# Mutating a nanobody against a bacterial HD domain-containing protein

The starting design was a 113-residue nanobody (VHH) modelled against a bacterial HD domain-containing protein. Every structure and every effect on binding here was a computational prediction, not a measurement.

Target: MWSSLGKMIKNMSNQPLKKLVTDLYRRNKASLMKLPASLNMHYPYRSGYLEHILSMAKTGLRLAPHYNADSDLLLAGILLHGIGKVPELGDELVPDYSDEGHFIGHTVLGRDMVRESAAIIKDFPSDILSELEHMILCHEGAFESRFRSRPRTKEALLLQLLDNFDAKVAMFDRILREDSEEGDWTSRRNYFGTHLRKKPTDDDD

Starting nanobody: DVQLQASGGGSVQAGGSLRLSCVASQNIQGIILAGWYRQVPGSQRERVALIYRDITDYAGSVEGRFTISRDNAKNSIYLQMNNLKPEDSAVYYCRAFRLQLYWGQGTQVTVSS

Modelled complex:
């Protein structure tokens, strides 16, 4: 996973974005390799964060040229949208969403990390910084948030939709994999609130 | 790599005070988020206090008795602990964040009845 992300970063043409992502990932490698994507839902296991990020990056690099979006900006947004989970979740002894996670949240912390890292990079373009900060602040797709920023750029919209898409498919697959019900349908006691269709049962049934 | 050096622990009687200090071993220009955590042997670390810019947050068990502060120019984080109780006895760890996360080595606090 780490080496695959490294190759994608090396292939970036936008040098300020490449440096920003490289610097933050290098500094936080140990933490990033341990993080879940969430504590209870999608990718809730060790290194699940990087698995989610890699899945999004593979899909995002195909989506960007198809929709005439900025591939480097979308990739940077994908790689950095959850970086604030490092300070949000703390070390490997992570409790159920700590008071720290509820206090500030990874979205605001991640925006702070990007802004502070960009400030160290000489002549970092302010328009690129603003677009990346926008992507981070509005990447969560819940319309129920009272303080959510709505995506106002194509790359911000793609990131938000891709994050939700990847998370939902991963949860679906996890429910199918973990289900203990016999037959062709899962228990309805799951995130989706309905019976999910399994693959055909083995001959042993 | 940068490490945080925690100090100021020790033994006190219930109702006493201690001030913990945590200083970065190298200059880390500014601290965005800082915290103090504590751990009793055999338990998970628990959050005691956080500071983000000028906003503070405390665990309910210490609110009104403990005060977190920081000095970004000195790369230092402080915890003033007043009206200490035996249940405050633990190893206290500091944590600081700017571009990456730093943890301090623990300092023991022992409060006798």
């Amino acid at each position: 996973m780490w080496s695959s992300l490294g190759k994608m970063i090396k292939n970036m043409s936008n040098q300020p974005l490449k440096k920003l992502v490289t610097d933050l990932y290098r500094r936080n490698k140990a933490s990033l390799m341990k993080l879940p994507a969430s504590l209870n839902m999608h990718y809730p296991y060790r290194s699940g964060y990087l698995e989610h990020i890699l899945s999004m990056a593979k899909t995002g690099l195909r989506l960007a040229p198809h929709y005439n979006a900025d591939s480097d900006l979308l990739l940077a947004g994908i790689l950095l949208h959850g970086i604030g989970k490092v300070p949000e979740l703390g070390d490997e002894l992570v409790p159920d969403y700590s008071d720290e996670g509820h206090f500030i949240g990874h979205t605001v912390l991640g925006r702070d990390m990007v802004r502070e890292s960009a400030a160290i990079i000489k002549d970092f373009p302010s328009d690129i910084l603003s677009e990346l900060e926008h992507m981070i602040l509005c990447h969560e797709g819940a319309f129920e948030s009272r303080f959510r920023s709505r995506p106002r750029t194509k790359e911000a919209l793609l990131l938000q939709l891709l994050d939700n898409f990847d998370a939902k498919v991963a949860m679906f697959d996890r429910i199918l994999r973990e289900d203990s019900e016999e037959g062709d349908w899962t228990s309805r006691r799951n995130y989706f609130g309905t019976h999910l269709r399994k693959k055909p049962t083995d001959d042993d049934d | 790599d940068v490490q945080l050096q925690a100090s100021g622990g020790g033994s006190v009687q219930a109702g006493g005070s201690l001030r913990l200090s945590c200083v970065a071993s190298q200059n880390i220009q500014g601290i965005i988020l800082a915290g103090w955590y504590r751990q009793v042997p055999g338990s998970q670390r628990e959050r005691v206090a956080l500071i983000y810019r000028d906003i503070t947050d405390y665990a309910g068990s210490v609110e009104g008795r403990f005060t977190i502060s920081r000095d970004n120019a000195k790369n230092s984080i402080y915890l003033q602990m007043n009206n200490l109780k035996p249940e405050d006895s633990a190893v206290y760890y500091c944590r600081a964040f700017r571009l990456q996360l730093y943890w301090g080595q623990g300092t023991q606090v022992t409060v006798s009845s």

Numbering runs sequentially along each chain, not by an antibody scheme. The nanobody sat across a target loop carrying Glu100, Phe103 and Ile104, and the helix spanning Leu109 to Ser117. CDR2 gathered around the target's Phe103 and Asp112, CDR1 lay against the helix, and CDR3 reached the target's Pro87, Arg27 and Asn28. Two framework arginines formed salt bridges with the target's Asp91 and Asp99.

Each variant was compared with the parent sequence, meaning the best design up to that point.

## 1. p.Leu33Arg

The computed call on p.Leu33Arg was weaker binding. In CDR1, Leu33 had rested against the target's Glu100 and Leu109, and the arginine variant could not be placed reliably. Despite the nearby acid, a long charged side chain probably suited this partly hydrophobic spot poorly.

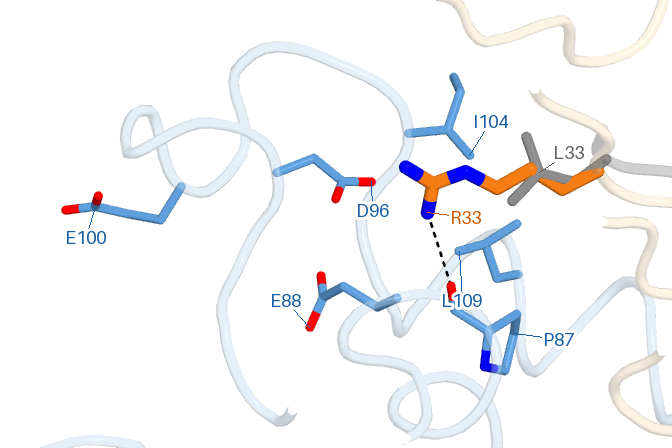
The p.Leu33Arg site, with the old side chain gray, the new one orange and target residues, including Glu100 and Leu109, blue. The close-ups each come from a single predicted structure, whose polar contacts are dashed; some don't hold up in repeat predictions, and the text doesn't count them.

## 2. p.Arg95His

In the computational screen, p.Arg95His was predicted to leave binding about unchanged. CDR3's Arg95 had hydrogen-bonded to the backbone of the target's Pro87 and formed a salt bridge with Glu100. Histidine kept no consistent contact, suggesting both were dispensable.

Elsewhere, nanobody Ile32 and Phe97 gained contacts with the target's Met113 and Val86, respectively, while nanobody Arg47 lost its bridge to Asp99. The parent was kept.

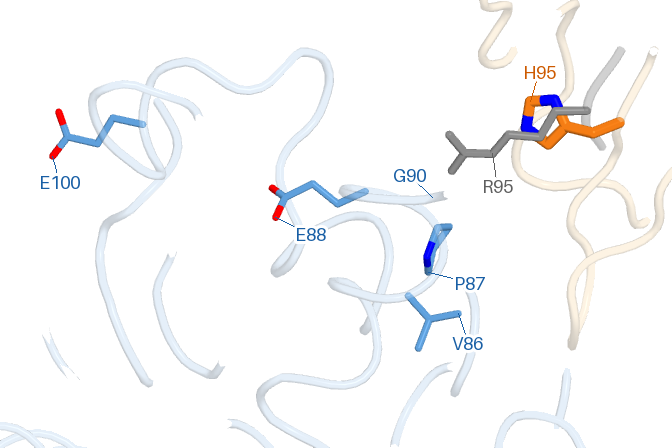
The p.Arg95His site with the target's Val86, Pro87 and Glu100.

## 3. p.Ile32Leu/p.Leu99Glu

The predicted outcome of p.Ile32Leu/p.Leu99Glu was a large loss of binding. CDR1's Ile32 had touched the target's Asp112 and Glu116. CDR3's Leu99 had nestled against the target's Arg27, Glu116 and Ser117, with a backbone hydrogen bond to Asn28. No dependable complex emerged. Glutamate beside Glu116 may have been repelled, but the two mutations could not be separated.

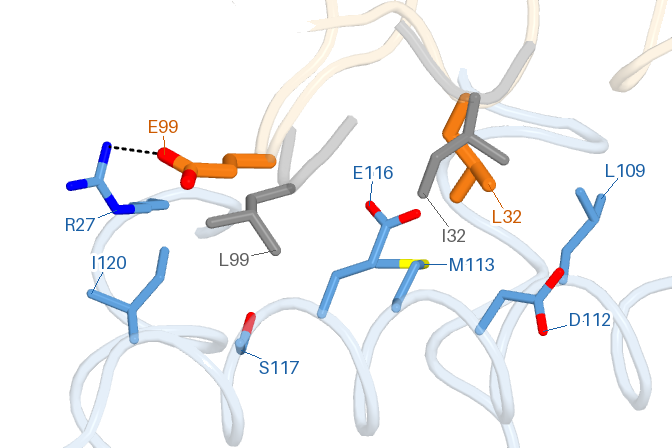
The p.Ile32Leu/p.Leu99Glu sites with the target's Arg27, Asp112, Glu116 and Ser117.

## 4. p.Arg53His/p.Leu99Gly

Grafting p.Arg53His/p.Leu99Gly onto the parent sequence greatly loosened its predicted grip. Histidine replaced the CDR2 arginine that paired with the target's Asp112, while glycine removed the side chain lying against the target's Arg27 and Ser117. The binding orientation became uncertain, and either mutation could have been responsible.

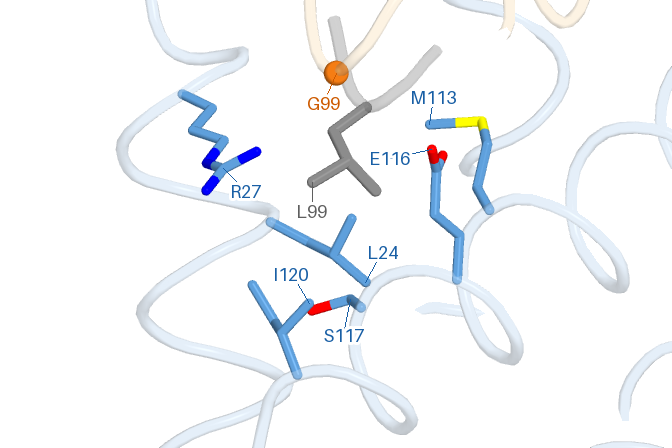
The p.Leu99Gly site with the target's Arg27, Glu116 and Ser117.

## 5. p.Leu50Phe/p.Arg95Asp

In the models, p.Leu50Phe/p.Arg95Asp seemed to hurt binding badly, leaving no trustworthy placement. CDR2's Leu50 had contacted the target's Glu100 and Phe103, where a ring might have been too bulky. Aspartate at nanobody position 95 might also have repelled Glu100, a penalty histidine would have avoided. Neither explanation was tested alone.

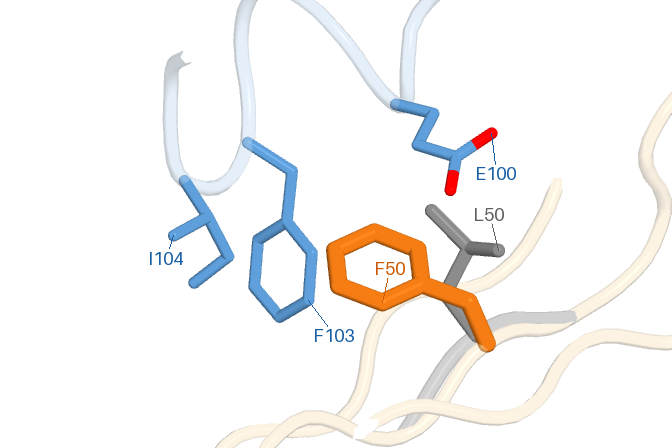
The p.Leu50Phe site, laid onto the parent's pose, with the target's Glu100, Phe103 and Ile104.

## 6. p.Tyr52Leu

For p.Tyr52Leu, the computed call was much weaker binding. CDR2's Tyr52 had lain against the target's Phe103, Ile104, Leu109 and Asp112, also hydrogen-bonding to Asp112. With leucine, the nanobody found no convincing position. Hydrophobicity alone was apparently insufficient: the site probably needed the broad ring, its hydroxyl or both.

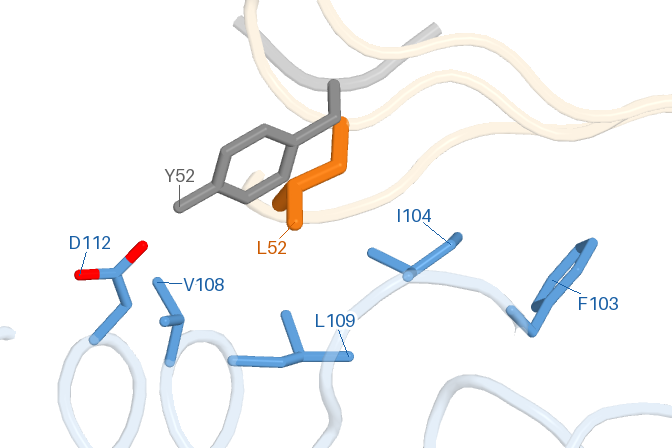
The p.Tyr52Leu site with the target's Phe103, Ile104, Leu109 and Asp112.

## 7. p.Ile32Arg

The screen predicted that p.Ile32Arg would weaken binding. Nanobody Ile32 had leaned on the target's Asp112 and Glu116, yet arginine gave no reliable complex. Acids have nonpolar stems as well as charged tips, and isoleucine's compact fit against them may have mattered more than an opposite charge.

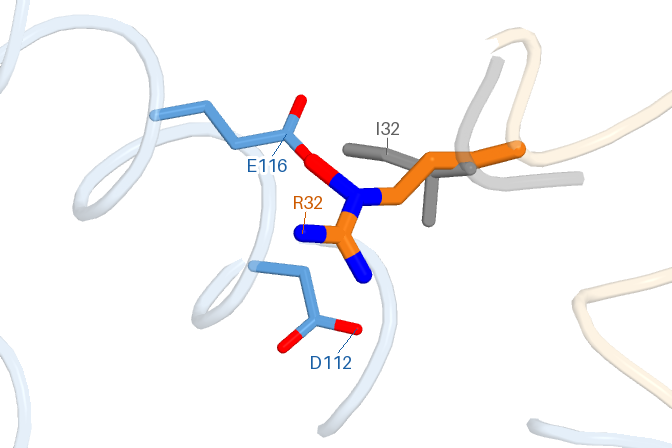
The p.Ile32Arg site with the target's Asp112 and Glu116.

## 8. p.Leu33Ile/p.Phe97Gly

The modelled outcome of p.Leu33Ile/p.Phe97Gly was a steep loss of binding, with no settled orientation. CDR3's Phe97 had covered the target's Pro87 and Met113, so glycine probably left a hydrophobic gap. Isoleucine also changed the branching of the side chain facing the target's Leu109, so the cause remained ambiguous.

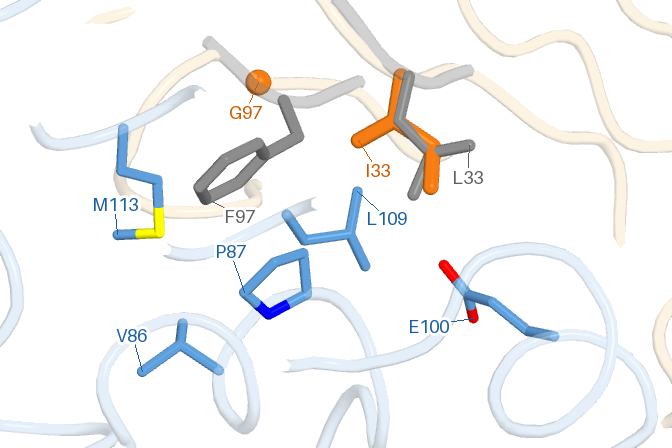
The p.Leu33Ile/p.Phe97Gly sites, laid onto the parent's pose, with the target's Pro87, Leu109 and Met113.

## 9. p.Leu99Gly

Introducing p.Leu99Gly alone sharply loosened the predicted grip and left the complex poorly defined. Glycine could in principle keep the backbone hydrogen bond to the target's Asn28, so lost packing against Arg27, Glu116 and Ser117, or a floppier CDR3, was the likelier cause. This mutation was enough to account for variant 4, leaving the effect of p.Arg53His unknown.

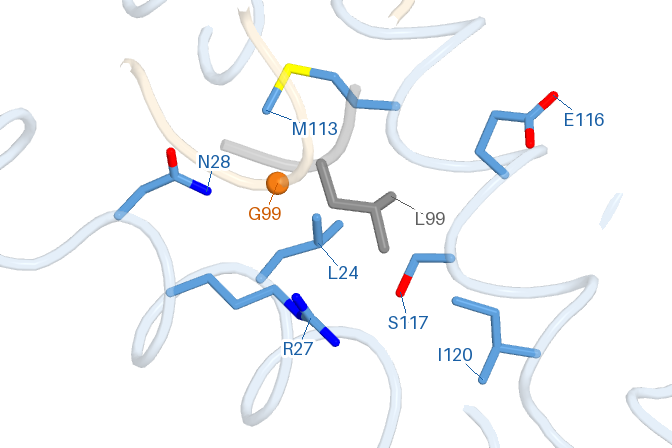
The p.Leu99Gly site, laid onto the parent's pose, with the target's Arg27, Asn28, Glu116 and Ser117.

## 10. p.Leu50Asp

Computationally, p.Leu50Asp seemed to matter little for binding. Aspartate lost leucine's contact with the target's Glu100 but still met Phe103, suggesting that this position did not need hydrophobicity. The shifts at nanobody Ile32, Phe97 and Arg47 from variant 2 reappeared. The parent stayed.

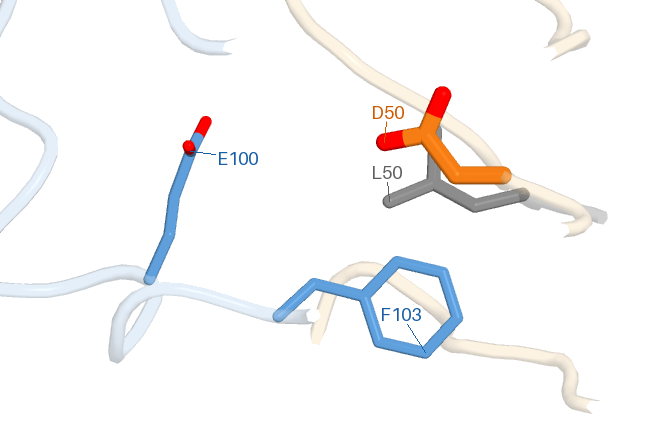
The p.Leu50Asp site with the target's Glu100 and Phe103.

## 11. p.Arg98Tyr

The computed call on p.Arg98Tyr was stronger binding, and it became the parent sequence. CDR3's Arg98 had formed a salt bridge with the target's Glu116, whereas tyrosine only grazed Glu116 and Ile120. The shifts at nanobody Ile32, Phe97 and Arg47 recurred, but they had also accompanied neutral variants, so the contacts did not explain the gain.

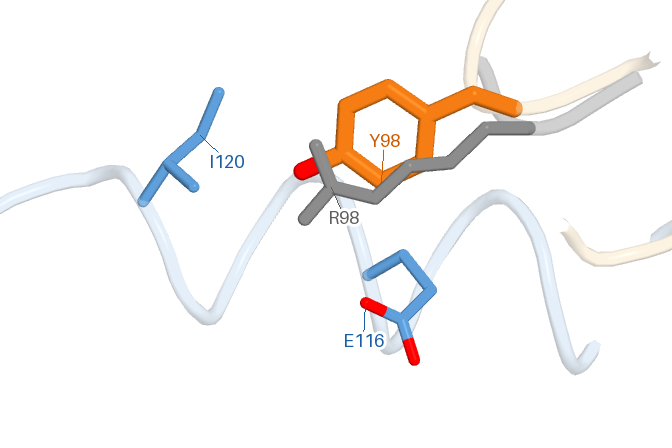
The p.Arg98Tyr site with the target's Glu116 and Ile120.

## 12. p.Leu50Asn/p.Asp57Asn

In the screen, p.Leu50Asn/p.Asp57Asn was predicted to leave binding much as it was. In CDR2, Asn50 only brushed the target's Phe103, which leucine had contacted properly. Asn57 kept aspartate's contact with Phe103 and added the target's Glu100. The changes were either minor or offsetting, and neither was carried forward.

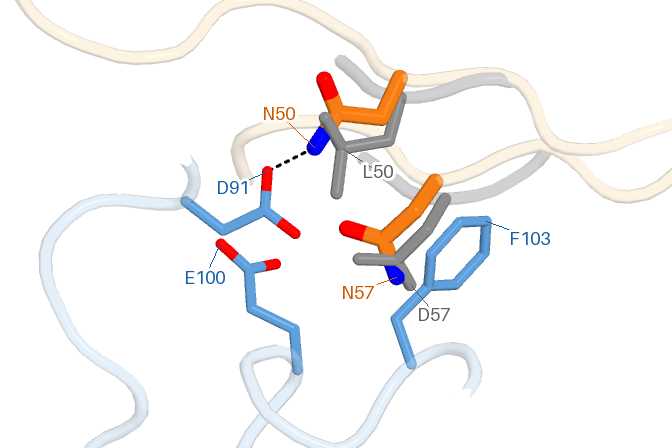
The p.Leu50Asn/p.Asp57Asn sites with the target's Asp91, Glu100 and Phe103.

## 13. p.Phe97Leu

The predicted outcome of p.Phe97Leu was a gain in binding, and it joined Tyr98 in the parent sequence. Leucine kept the target's Pro87 and Met113 while exchanging Val86 for Leu109.

Nanobody Leu33 moved from Pro87 to Leu109, Tyr98 settled against Glu116, and Leu99 reached Ile120, although nanobody Gln100 lost its hydrogen bond to Arg27. A smaller hydrophobic side chain may have let the loops seat more snugly.

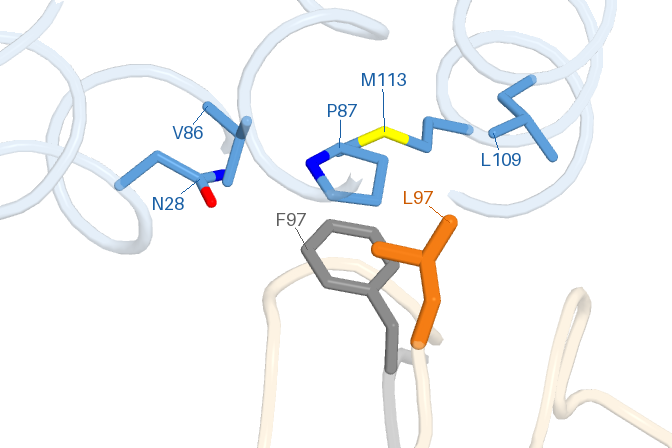
The p.Phe97Leu site with the target's Val86, Pro87, Leu109 and Met113.

## 14. p.Gly30Arg/p.Ile55Leu

Grafting p.Gly30Arg/p.Ile55Leu onto the parent sequence improved its predicted grip, and both were kept. CDR1's Gly30 had hardly reached the target's Glu116, whereas arginine formed a salt bridge with it. CDR2's Leu55 met the target's Phe103, as isoleucine had. The bridge was the more visible change, but neither mutation was tested separately.

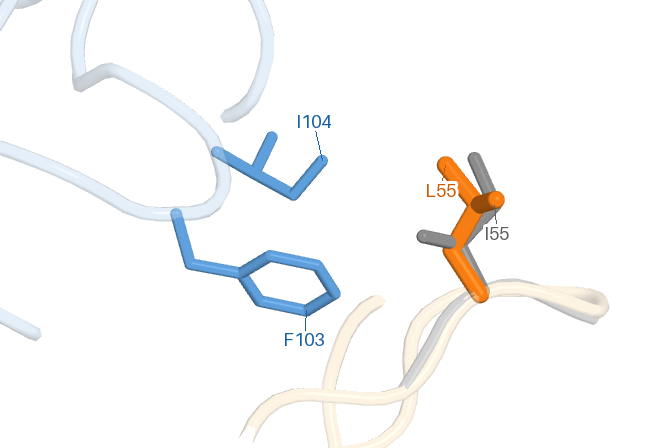
The p.Ile55Leu site with the target's Phe103 and Ile104.

## 15. p.Ala34Met

In the models, p.Ala34Met seemed not to affect binding appreciably and was dropped. Neither alanine nor methionine at this CDR1 position held a lasting target contact, so the extra bulk probably added nothing to the interface.

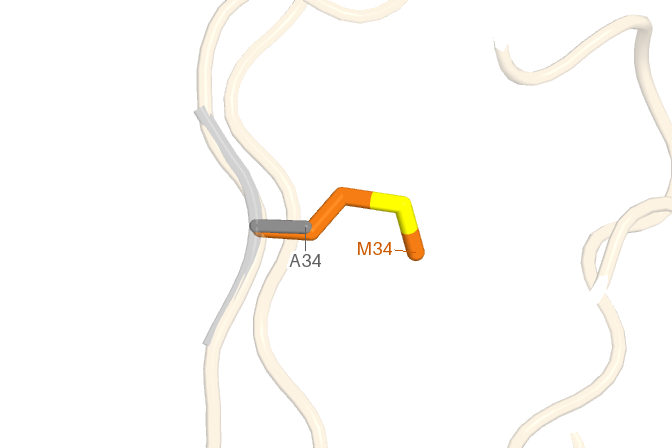
The p.Ala34Met site, with no target residue close enough to be drawn.

## 16. p.Asp57Ser

The computed call on p.Asp57Ser was no real difference, so the parent stood. Serine touched the target's Phe103 just as aspartate had, suggesting that this CDR2 position did not need its negative charge.

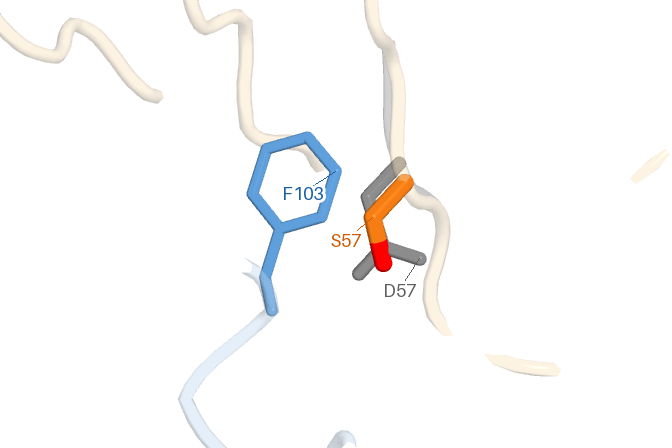
The p.Asp57Ser site with the target's Phe103.

## The final design

The best design carried p.Gly30Arg/p.Ile55Leu/p.Phe97Leu/p.Arg98Tyr. It was predicted to bind far better than the start, with a confidently modelled interface.

Final nanobody: DVQLQASGGGSVQAGGSLRLSCVASQNIQRIILAGWYRQVPGSQRERVALIYRDLTDYAGSVEGRFTISRDNAKNSIYLQMNNLKPEDSAVYYCRALYLQLYWGQGTQVTVSS

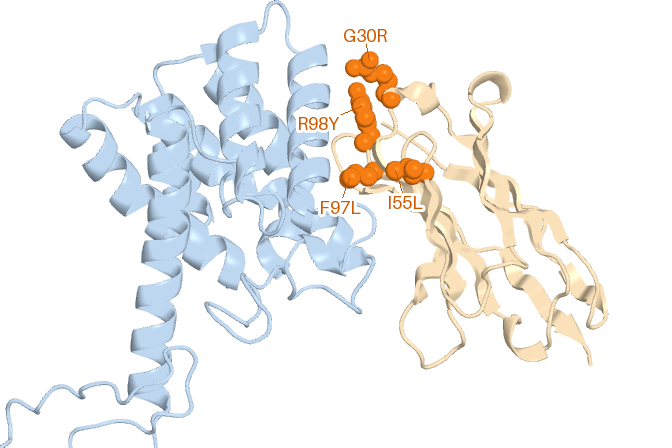
The whole final complex, with the target pale blue, the nanobody pale orange and side chains differing from the start as orange spheres.

## What this target wants from a binder

The predictions favored close packing, anchored by nanobody Tyr52 against the target's Phe103, Ile104, Leu109 and Asp112, and by nanobody Leu99 against the target's Arg27, Glu116 and Ser117. They supported keeping tyrosine at 52 and a substantial hydrophobic side chain at 99. Between these anchors, they favored the nanobody's aliphatic Ile32, Leu33 and Leu97 over the surface formed by the target's Pro87, Leu109 and Met113.

Tyrosine was preferred to arginine at nanobody position 98. Arginine at 30 could pair with the target's Glu116, though its predicted benefit was seen only alongside Leu55. Nanobody positions 50 and 57 tolerated small polar residues, 34 accepted methionine, and 95 accepted histidine.

The predictions argued against arginine at nanobody positions 32 and 33, leucine at 52 and glycine at 99. Glycine at 97, glutamate at 99, aspartate at 95 and phenylalanine at 50 were suspect, but appeared only in double mutants. Nearby acids alone were a poor reason to add positive charge: none of the starting salt bridges remained in the final model, where nanobody Arg53 even sat near the target's like-charged Arg111.